# Changing a nanobody against an N-acetyltransferase domain-containing protein

The target is an N-acetyltransferase domain-containing protein, or possibly one domain of it. Its binding site consists mainly of helices and loops.

Target sequence: MKIAESERVFIRRFLQQDAQGLLNYLSAPYPACFFDEKLADLEAAVQEARKRSIDATQFALCLQQTGDLIGHLFACDDEEPDARTRNVGWYLNPAYQGHGYAQEAATCLFNYLFREKNVRRIYAYVADDNAGSQRLCQRLGMRLEGCFKEHVSFTDHNGIAIYENTQVYAILQKEWRIS

Starting nanobody (VHH): EVQLVESGGGLVQAGDSLRLSCTASGRLSSSALMAWFRQAPGKEREFVSVINFYEGPSDYADSVRGRFSISADSAKNTVYLQMNSLKPEDTAVYYCAVTKPGGGYGNSLLNYVLHWGQGTQVTVSS

Structure prediction before any mutation:
Amino acid sequence: MKIAESERVFIRRFLQQDAQGLLNYLSAPYPACFFDEKLADLEAAVQEARKRSIDATQFALCLQQTGDLIGHLFACDDEEPDARTRNVGWYLNPAYQGHGYAQEAATCLFNYLFREKNVRRIYAYVADDNAGSQRLCQRLGMRLEGCFKEHVSFTDHNGIAIYENTQVYAILQKEWRIS
Amino acid sequence: EVQLVESGGGLVQAGDSLRLSCTASGRLSSSALMAWFRQAPGKEREFVSVINFYEGPSDYADSVRGRFSISADSAKNTVYLQMNSLKPEDTAVYYCAVTKPGGGYGNSLLNYVLHWGQGTQVTVSS
Repeated sequence: MKIAESERVFIRRFLQQDAQGLLNYLSAPYPACFFDEKLADLEAAVQEARKRSIDATQFALCLQQTGDLIGHLFACDDEEPDARTRNVGWYLNPAYQGHGYAQEAATCLFNYLFREKNVRRIYAYVADDNAGSQRLCQRLGMRLEGCFKEHVSFTDHNGIAIYENTQVYAILQKEWRIS
Repeated sequence: EVQLVESGGGLVQAGDSLRLSCTASGRLSSSALMAWFRQAPGKEREFVSVINFYEGPSDYADSVRGRFSISADSAKNTVYLQMNSLKPEDTAVYYCAVTKPGGGYGNSLLNYVLHWGQGTQVTVSS
């Protein structure tokens, strides 16, 4: 059942049968901040599909024409003191980048959250070297509210720590209708 | 603060049914998962079942699939575990839990529990 849709994509809840679709794009995820989402094999993908199928914070991103799973979005509230605030993010299968799908998907999610779920504030963490996601946040009308220096660390293939800055973008429900 | 109160445990014969209830006092997040775990004497606490409290999707440990059914009544802030065809191996203290989503699955969900109930004893005699 589609939660929200655009001309070329729709979002829905994950289903247990999404296992192969998840494996297709999470077997070698990139960049480093997604390495923890790596799925080693189909058995891992089956378990992940089962986990996501009951998890209302996770949204499957699918093509309208084929139904193919091409990525996911999330909207979390489990660490928020305010029940109407969401932390959001997205991951698009690299094979589908460069076509505007992420913008269509995020717009669908924001419409759903602001208009149907009565969310008041949405914010996203974006690496300061991720120009694509920064531009997407700007196109969605989100405001840059801060930058946390050396906020996260990752270990490269040589065991060396890499520290990355994190930008925070946000938007309010009352701002979503700016046209 | 969320508090969880279980009820409905007891002593039954093999093949009987029981229905456990767990009522939450306090506000659950819109993405809340509620789960049942159980702990038999001398064993580790193990996953039984989980439900997305507001949206309804559920899943089960393989050992109870087809015999147990989890459900939720959001108006009463309550989750239920209907246990059919009970076996002596089902004897345990059953615990209700609230877990955060995205944290894990099956027994690994234990690491993501935010609130536990005090437990209710189920004893199945042969």

All complexes here are modeled, and every outcome is a prediction drawn from them rather than a measurement. Numbering is sequential along each chain, not by an antibody scheme.

Initially, the binder's first recognition loop, CDR1, hydrogen-bonds to target Asp77. CDR2 meets target Arg13, Arg50 and Ile54, while CDR3 meets target Arg50, Lys51 and Asp55. Each mutant is made from the incumbent, the best binder so far, and compared with it.

## Glycine 104 to serine

What does a small polar side chain do here in CDR3?

Result: It is predicted to impair binding. Like glycine, serine only grazes target Lys51, and it adds a faint touch on target Gln47. Binder Pro101 gains contact with target Asp55, so the contacts leave the setback unexplained.

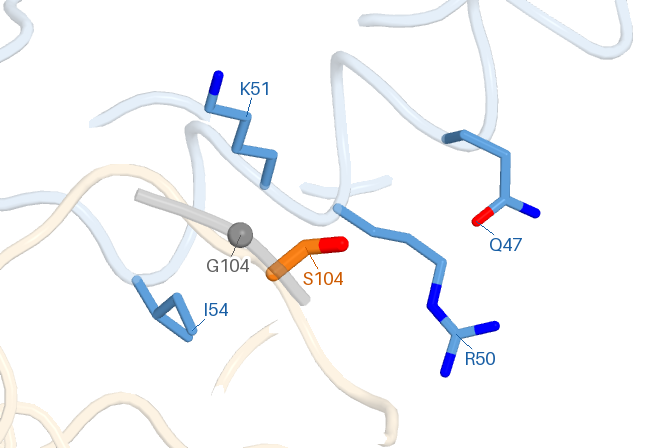
Glycine 104 to serine, with the old residue gray, the new orange, and target Gln47, Arg50, Lys51 and Ile54 blue. Only one of the repeated predictions is pictured each time, with dashes for its possible hydrogen bonds; a bond that most other predictions lack is treated as absent in the text.

## Glycine 104 to serine and leucine 110 to isoleucine

How does that serine fare alongside another CDR3 change?

Result: The pair is computed to be unfavorable. Neither residue at 110 holds a target contact, and the backbone of binder Gly102 loses its hydrogen bond to target Asp55. Replacing glycine may disturb the loop's shape.

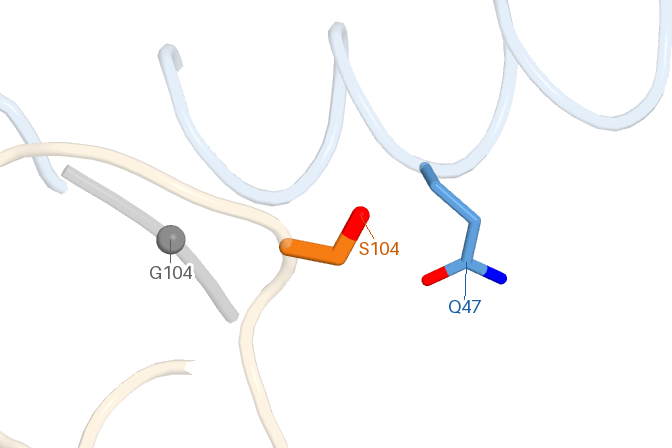
Glycine 104 to serine, with target Gln47.

## Serine 29 to arginine and leucine 110 to isoleucine

What if the isoleucine comes with a positive charge in CDR1?

Result: This mutant is predicted to improve binding and becomes the incumbent, carrying both changes forward. Ser29 only brushes target Asp77, whereas Arg29 hydrogen-bonds to the backbone of target Asp77 and Glu80. A long, positive side chain plausibly suits this acidic loop. Ile110 has no lasting target contact, but the pairing prevents assigning credit.

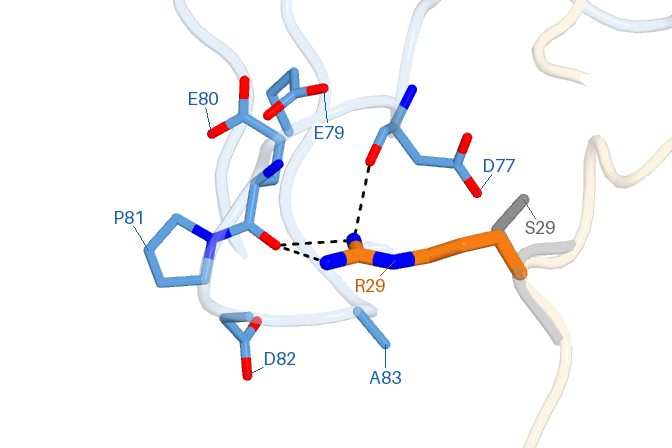
Serine 29 to arginine, with target Asp77, Glu80 and Ala83.

## Arginine 27 to phenylalanine

How does an aromatic ring fare nearby in CDR1?

Result: Predicted binding is essentially unchanged, and the incumbent stays. Arg27 has no stable target partner, while Phe27 rests against target Ala83 and binder Arg29 adds packing on target Asp77. These additions apparently count for little.

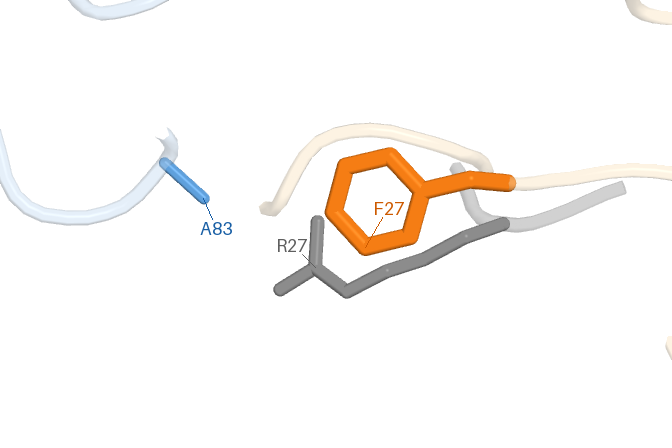
Arginine 27 to phenylalanine, with target Ala83.

## Leucine 33 to isoleucine and proline 57 to isoleucine

What follows from placing isoleucines in CDR1 and CDR2?

Result: The pair is computed to be neutral and is not kept. Leu33 packs against target Ile54, but Ile33 only skims it and target Asp55. Ile57 preserves proline's nonpolar contact with that same isoleucine. Binder Tyr105 loses its hydrogen bond to target Arg50.

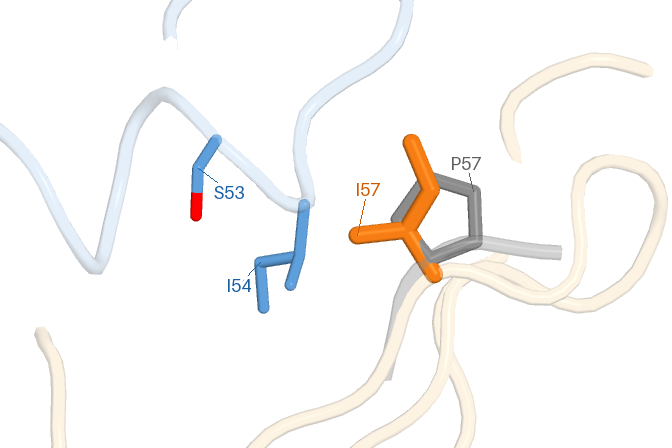
Proline 57 to isoleucine, with target Ser53 and Ile54.

## Arginine 29 to glycine and serine 31 to glycine

What happens with glycine at both CDR1 positions?

Result: Binding is predicted to weaken. The glycines give up Arg29's hydrogen bonds to the target backbone and Ser31's to target Asp77. New contacts elsewhere, including a salt bridge from binder Asp62 to target Arg50, apparently cannot compensate.

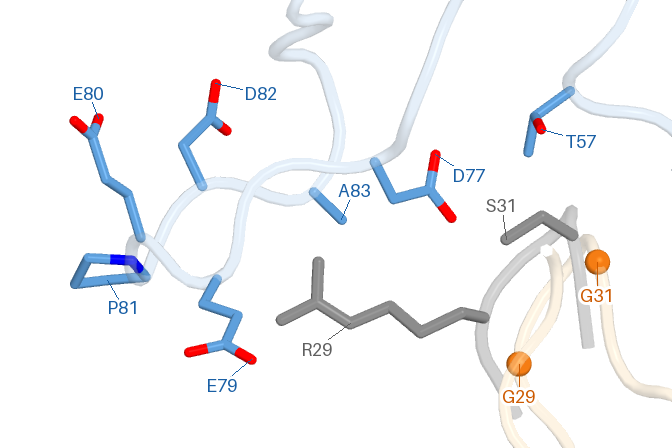
Arginine 29 to glycine and serine 31 to glycine, with target Thr57, Asp77 and Glu80.

## Tyrosine 105 to leucine

How does a branched side chain compare with this CDR3 ring?

Result: Computed binding stays about level, so tyrosine remains. Leucine still lies against target Gln47 and Arg50, though it cannot make tyrosine's hydrogen bond to the latter. Packing along this helix may matter more than that bond.

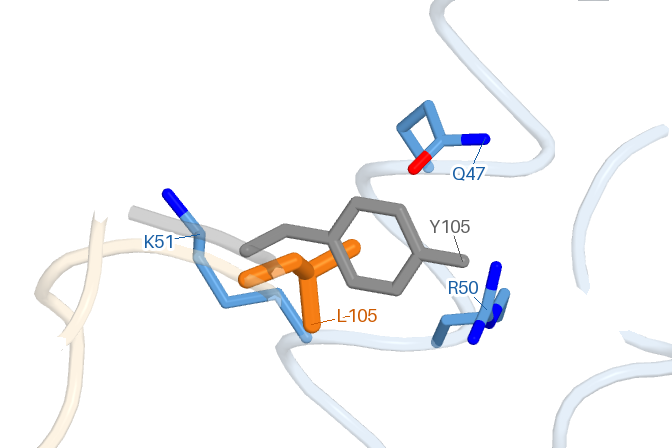
Tyrosine 105 to leucine, with target Gln47, Arg50 and Lys51.

## Arginine 29 to glycine

What does this CDR1 change do alone?

Result: It is predicted to impair binding. The hydrogen bonds to the backbone of target Asp77 and Glu80 disappear, and binder Ser31 also loses its bond to target Asp77. Arginine therefore seems both to grip the acidic loop and to steady its neighbors.

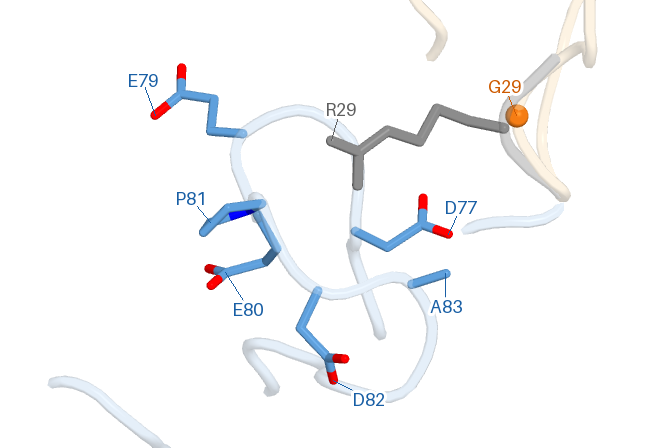
Arginine 29 to glycine, with target Asp77, Glu80 and Ala83.

## Asparagine 52 to tryptophan and proline 101 to arginine

What do larger side chains in CDR2 and CDR3 bring?

Result: Together they are computed to be highly unfavorable. In the incumbent, Asn52 hydrogen-bonds to the backbone of target Ile54, and Pro101 sits against target Thr57. The mutant cannot be placed reliably, so its contacts are unknown. Crowding is possible, but neither change can be singled out.

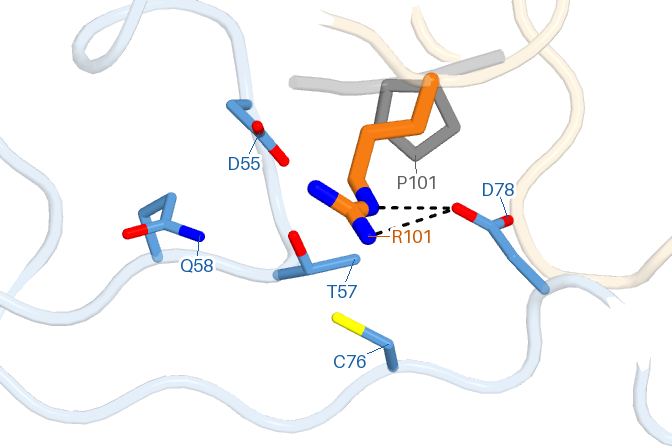
Proline 101 to arginine, with target Asp55, Thr57 and Asp78.

## Serine 31 to lysine and proline 101 to lysine

How do lysines fare in CDR1 and CDR3?

Result: They are predicted to weaken binding greatly. They replace Ser31, which bonds to target Asp77, and Pro101, which meets target Thr57. Long side chains may fit poorly here, although the modeled arrangement is too uncertain to show it.

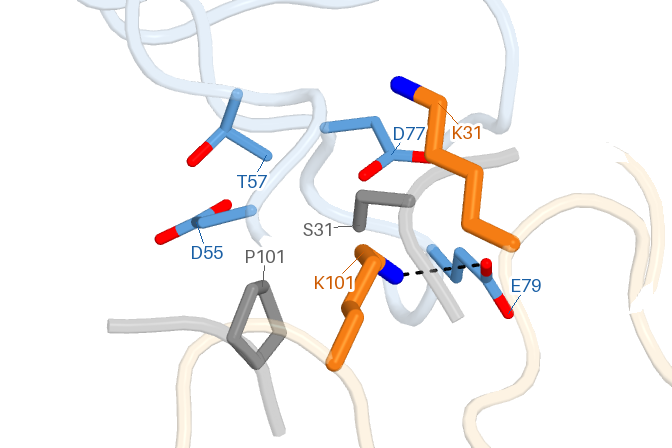
Serine 31 to lysine and proline 101 to lysine, with target Asp55, Thr57, Asp77 and Glu79.

## Glycine 104 to glutamine

What does a longer polar residue do at this CDR3 position?

Result: The change is predicted to impair binding severely. Glutamine, like glycine, hardly reaches target Lys51. Elsewhere, binder Leu33 leaves target Ile54, and binder Gly102 and Tyr105 lose their hydrogen bonds to target Asp55 and Arg50, despite some new packing. Taken with the serine mutants, this suggests the loop needs glycine's backbone freedom.

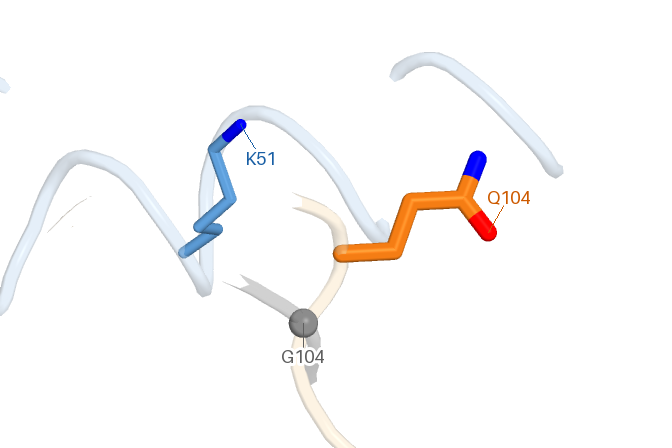
Glycine 104 to glutamine, with target Lys51.

## Serine 31 to lysine

How does the CDR1 lysine behave by itself?

Result: It is computed to be strongly unfavorable. Lysine trades serine's hydrogen bond to target Asp77 for a salt bridge and packs against target Ala56 and Thr57, but it also approaches the positive target Arg86. Binder Arg29 and Ser30 lose hydrogen bonds to target Glu80 and Asp77, respectively. Repulsion and disturbed neighbors probably outweigh the salt bridge.

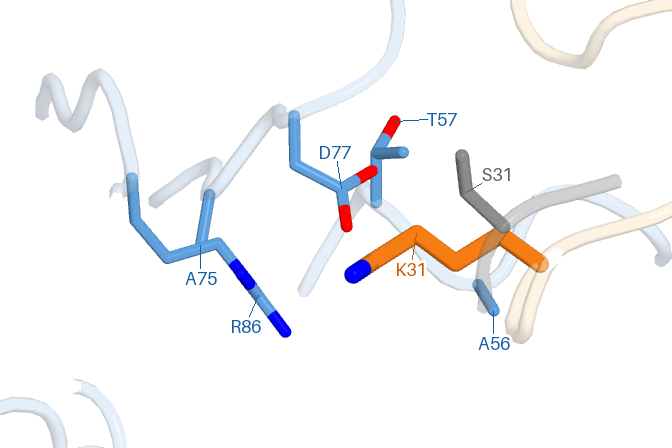
Serine 31 to lysine, with target Ala56, Thr57, Asp77 and Arg86.

## Glutamate 55 to glutamine and tyrosine 105 to aspartate

What if a negative charge moves from CDR2 to CDR3?

Result: This combination is predicted to weaken binding. Gln55 stays against target Ala56 but lacks glutamate's salt bridge to target Arg13. Asp105 forms a salt bridge with target Arg50 in place of tyrosine's packing and hydrogen bond, and binder Gly102 loses its bond to target Asp55. Either change could be responsible.

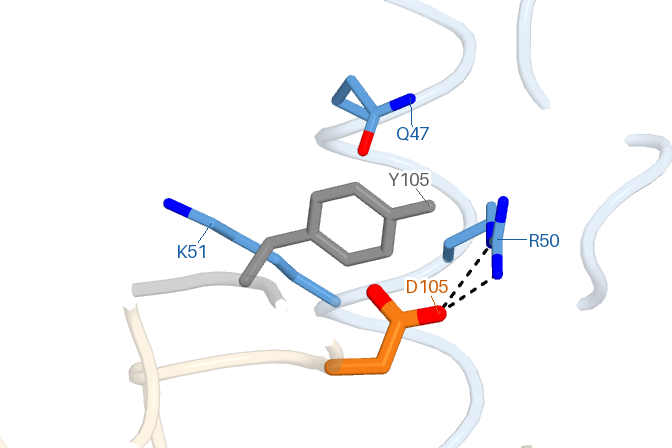
Tyrosine 105 to aspartate, with target Gln47, Arg50 and Lys51.

## Leucine 109 to glutamine

What comes of making this CDR3 position polar?

Result: Binding is predicted to strengthen, and the mutant becomes the incumbent. Neither residue at 109 steadily touches the target. Binder Arg29 gains packing on target Ala83, while binder Gly102 and Tyr105 lose their hydrogen bonds to target Asp55 and Arg50. These contacts do not explain the gain, which may be indirect.

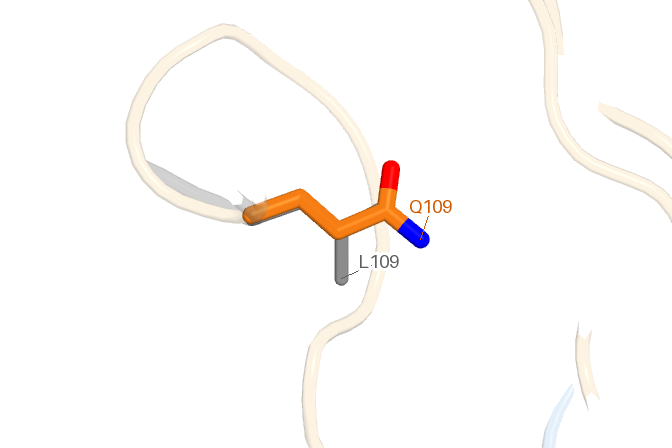
Leucine 109 to glutamine, with no target residue near enough to draw.

## Glycine 102 to arginine and glycine 104 to alanine

How does CDR3 respond to side chains at both positions?

Result: The pair is computed to be unfavorable. The glycines only graze target Lys51, Ile54 and Asp55, and replacing them shifts the binder. Arg102 forms a salt bridge with target Glu48 and contacts target Gln58, but nears the like charge of target Arg52. Ala104 meets target Phe74 and Tyr125. Meanwhile binder Leu33 leaves target Ile54, and binder Ser30 loses its backbone bond to target Asp77, so the shift may cost more than it gains.

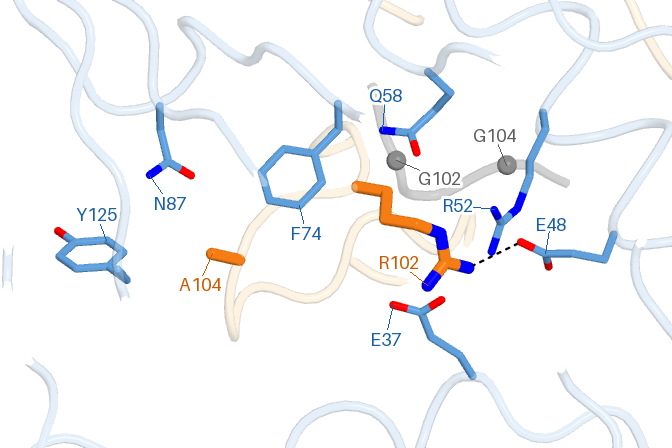
Glycine 102 to arginine and glycine 104 to alanine, with target Glu48, Arg52, Gln58, Phe74 and Tyr125.

## What this target wants from a binder

The best design combines serine 29 to arginine, leucine 109 to glutamine and leucine 110 to isoleucine. Together they are predicted to improve binding greatly over the start, with moderate confidence in the modeled interface.

Final sequence: EVQLVESGGGLVQAGDSLRLSCTASGRLRSSALMAWFRQAPGKEREFVSVINFYEGPSDYADSVRGRFSISADSAKNTVYLQMNSLKPEDTAVYYCAVTKPGGGYGNSQINYVLHWGQGTQVTVSS

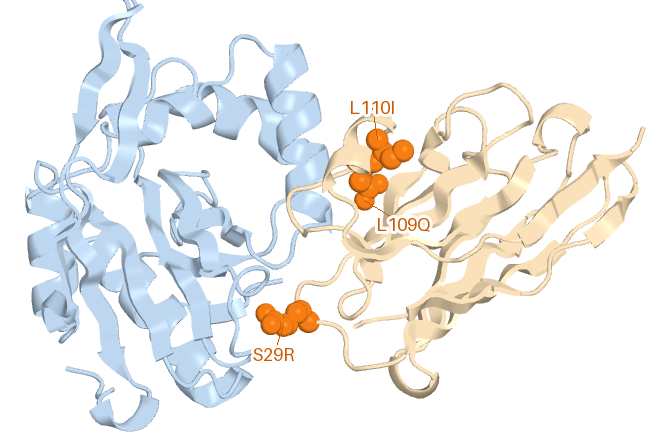
The final complex, with the target pale blue, the binder pale orange and the changed side chains as orange spheres.

The predictions favor a CDR1 that hydrogen-bonds to the target's acidic loop around Asp77, using arginine at 29 and small serines at 30 and 31. Nonpolar binder residues at 33, 50 and 57 surround target Ile54, while binder Asn52 bonds to its backbone. Acidic binder residues at 55 and 59 pair with target Arg13 and Arg50.

In CDR3, the favored design keeps Pro101 against target Thr57, glycines at 102 and 104, and polar Gln109 away from the target. At 105, either tyrosine or leucine can pack along the target's helix. The predictions argue against glycine at 29, lysine at 31 and side chains at 104. Large residues at 52, 101 and 102 also look risky, though they appear only in combinations.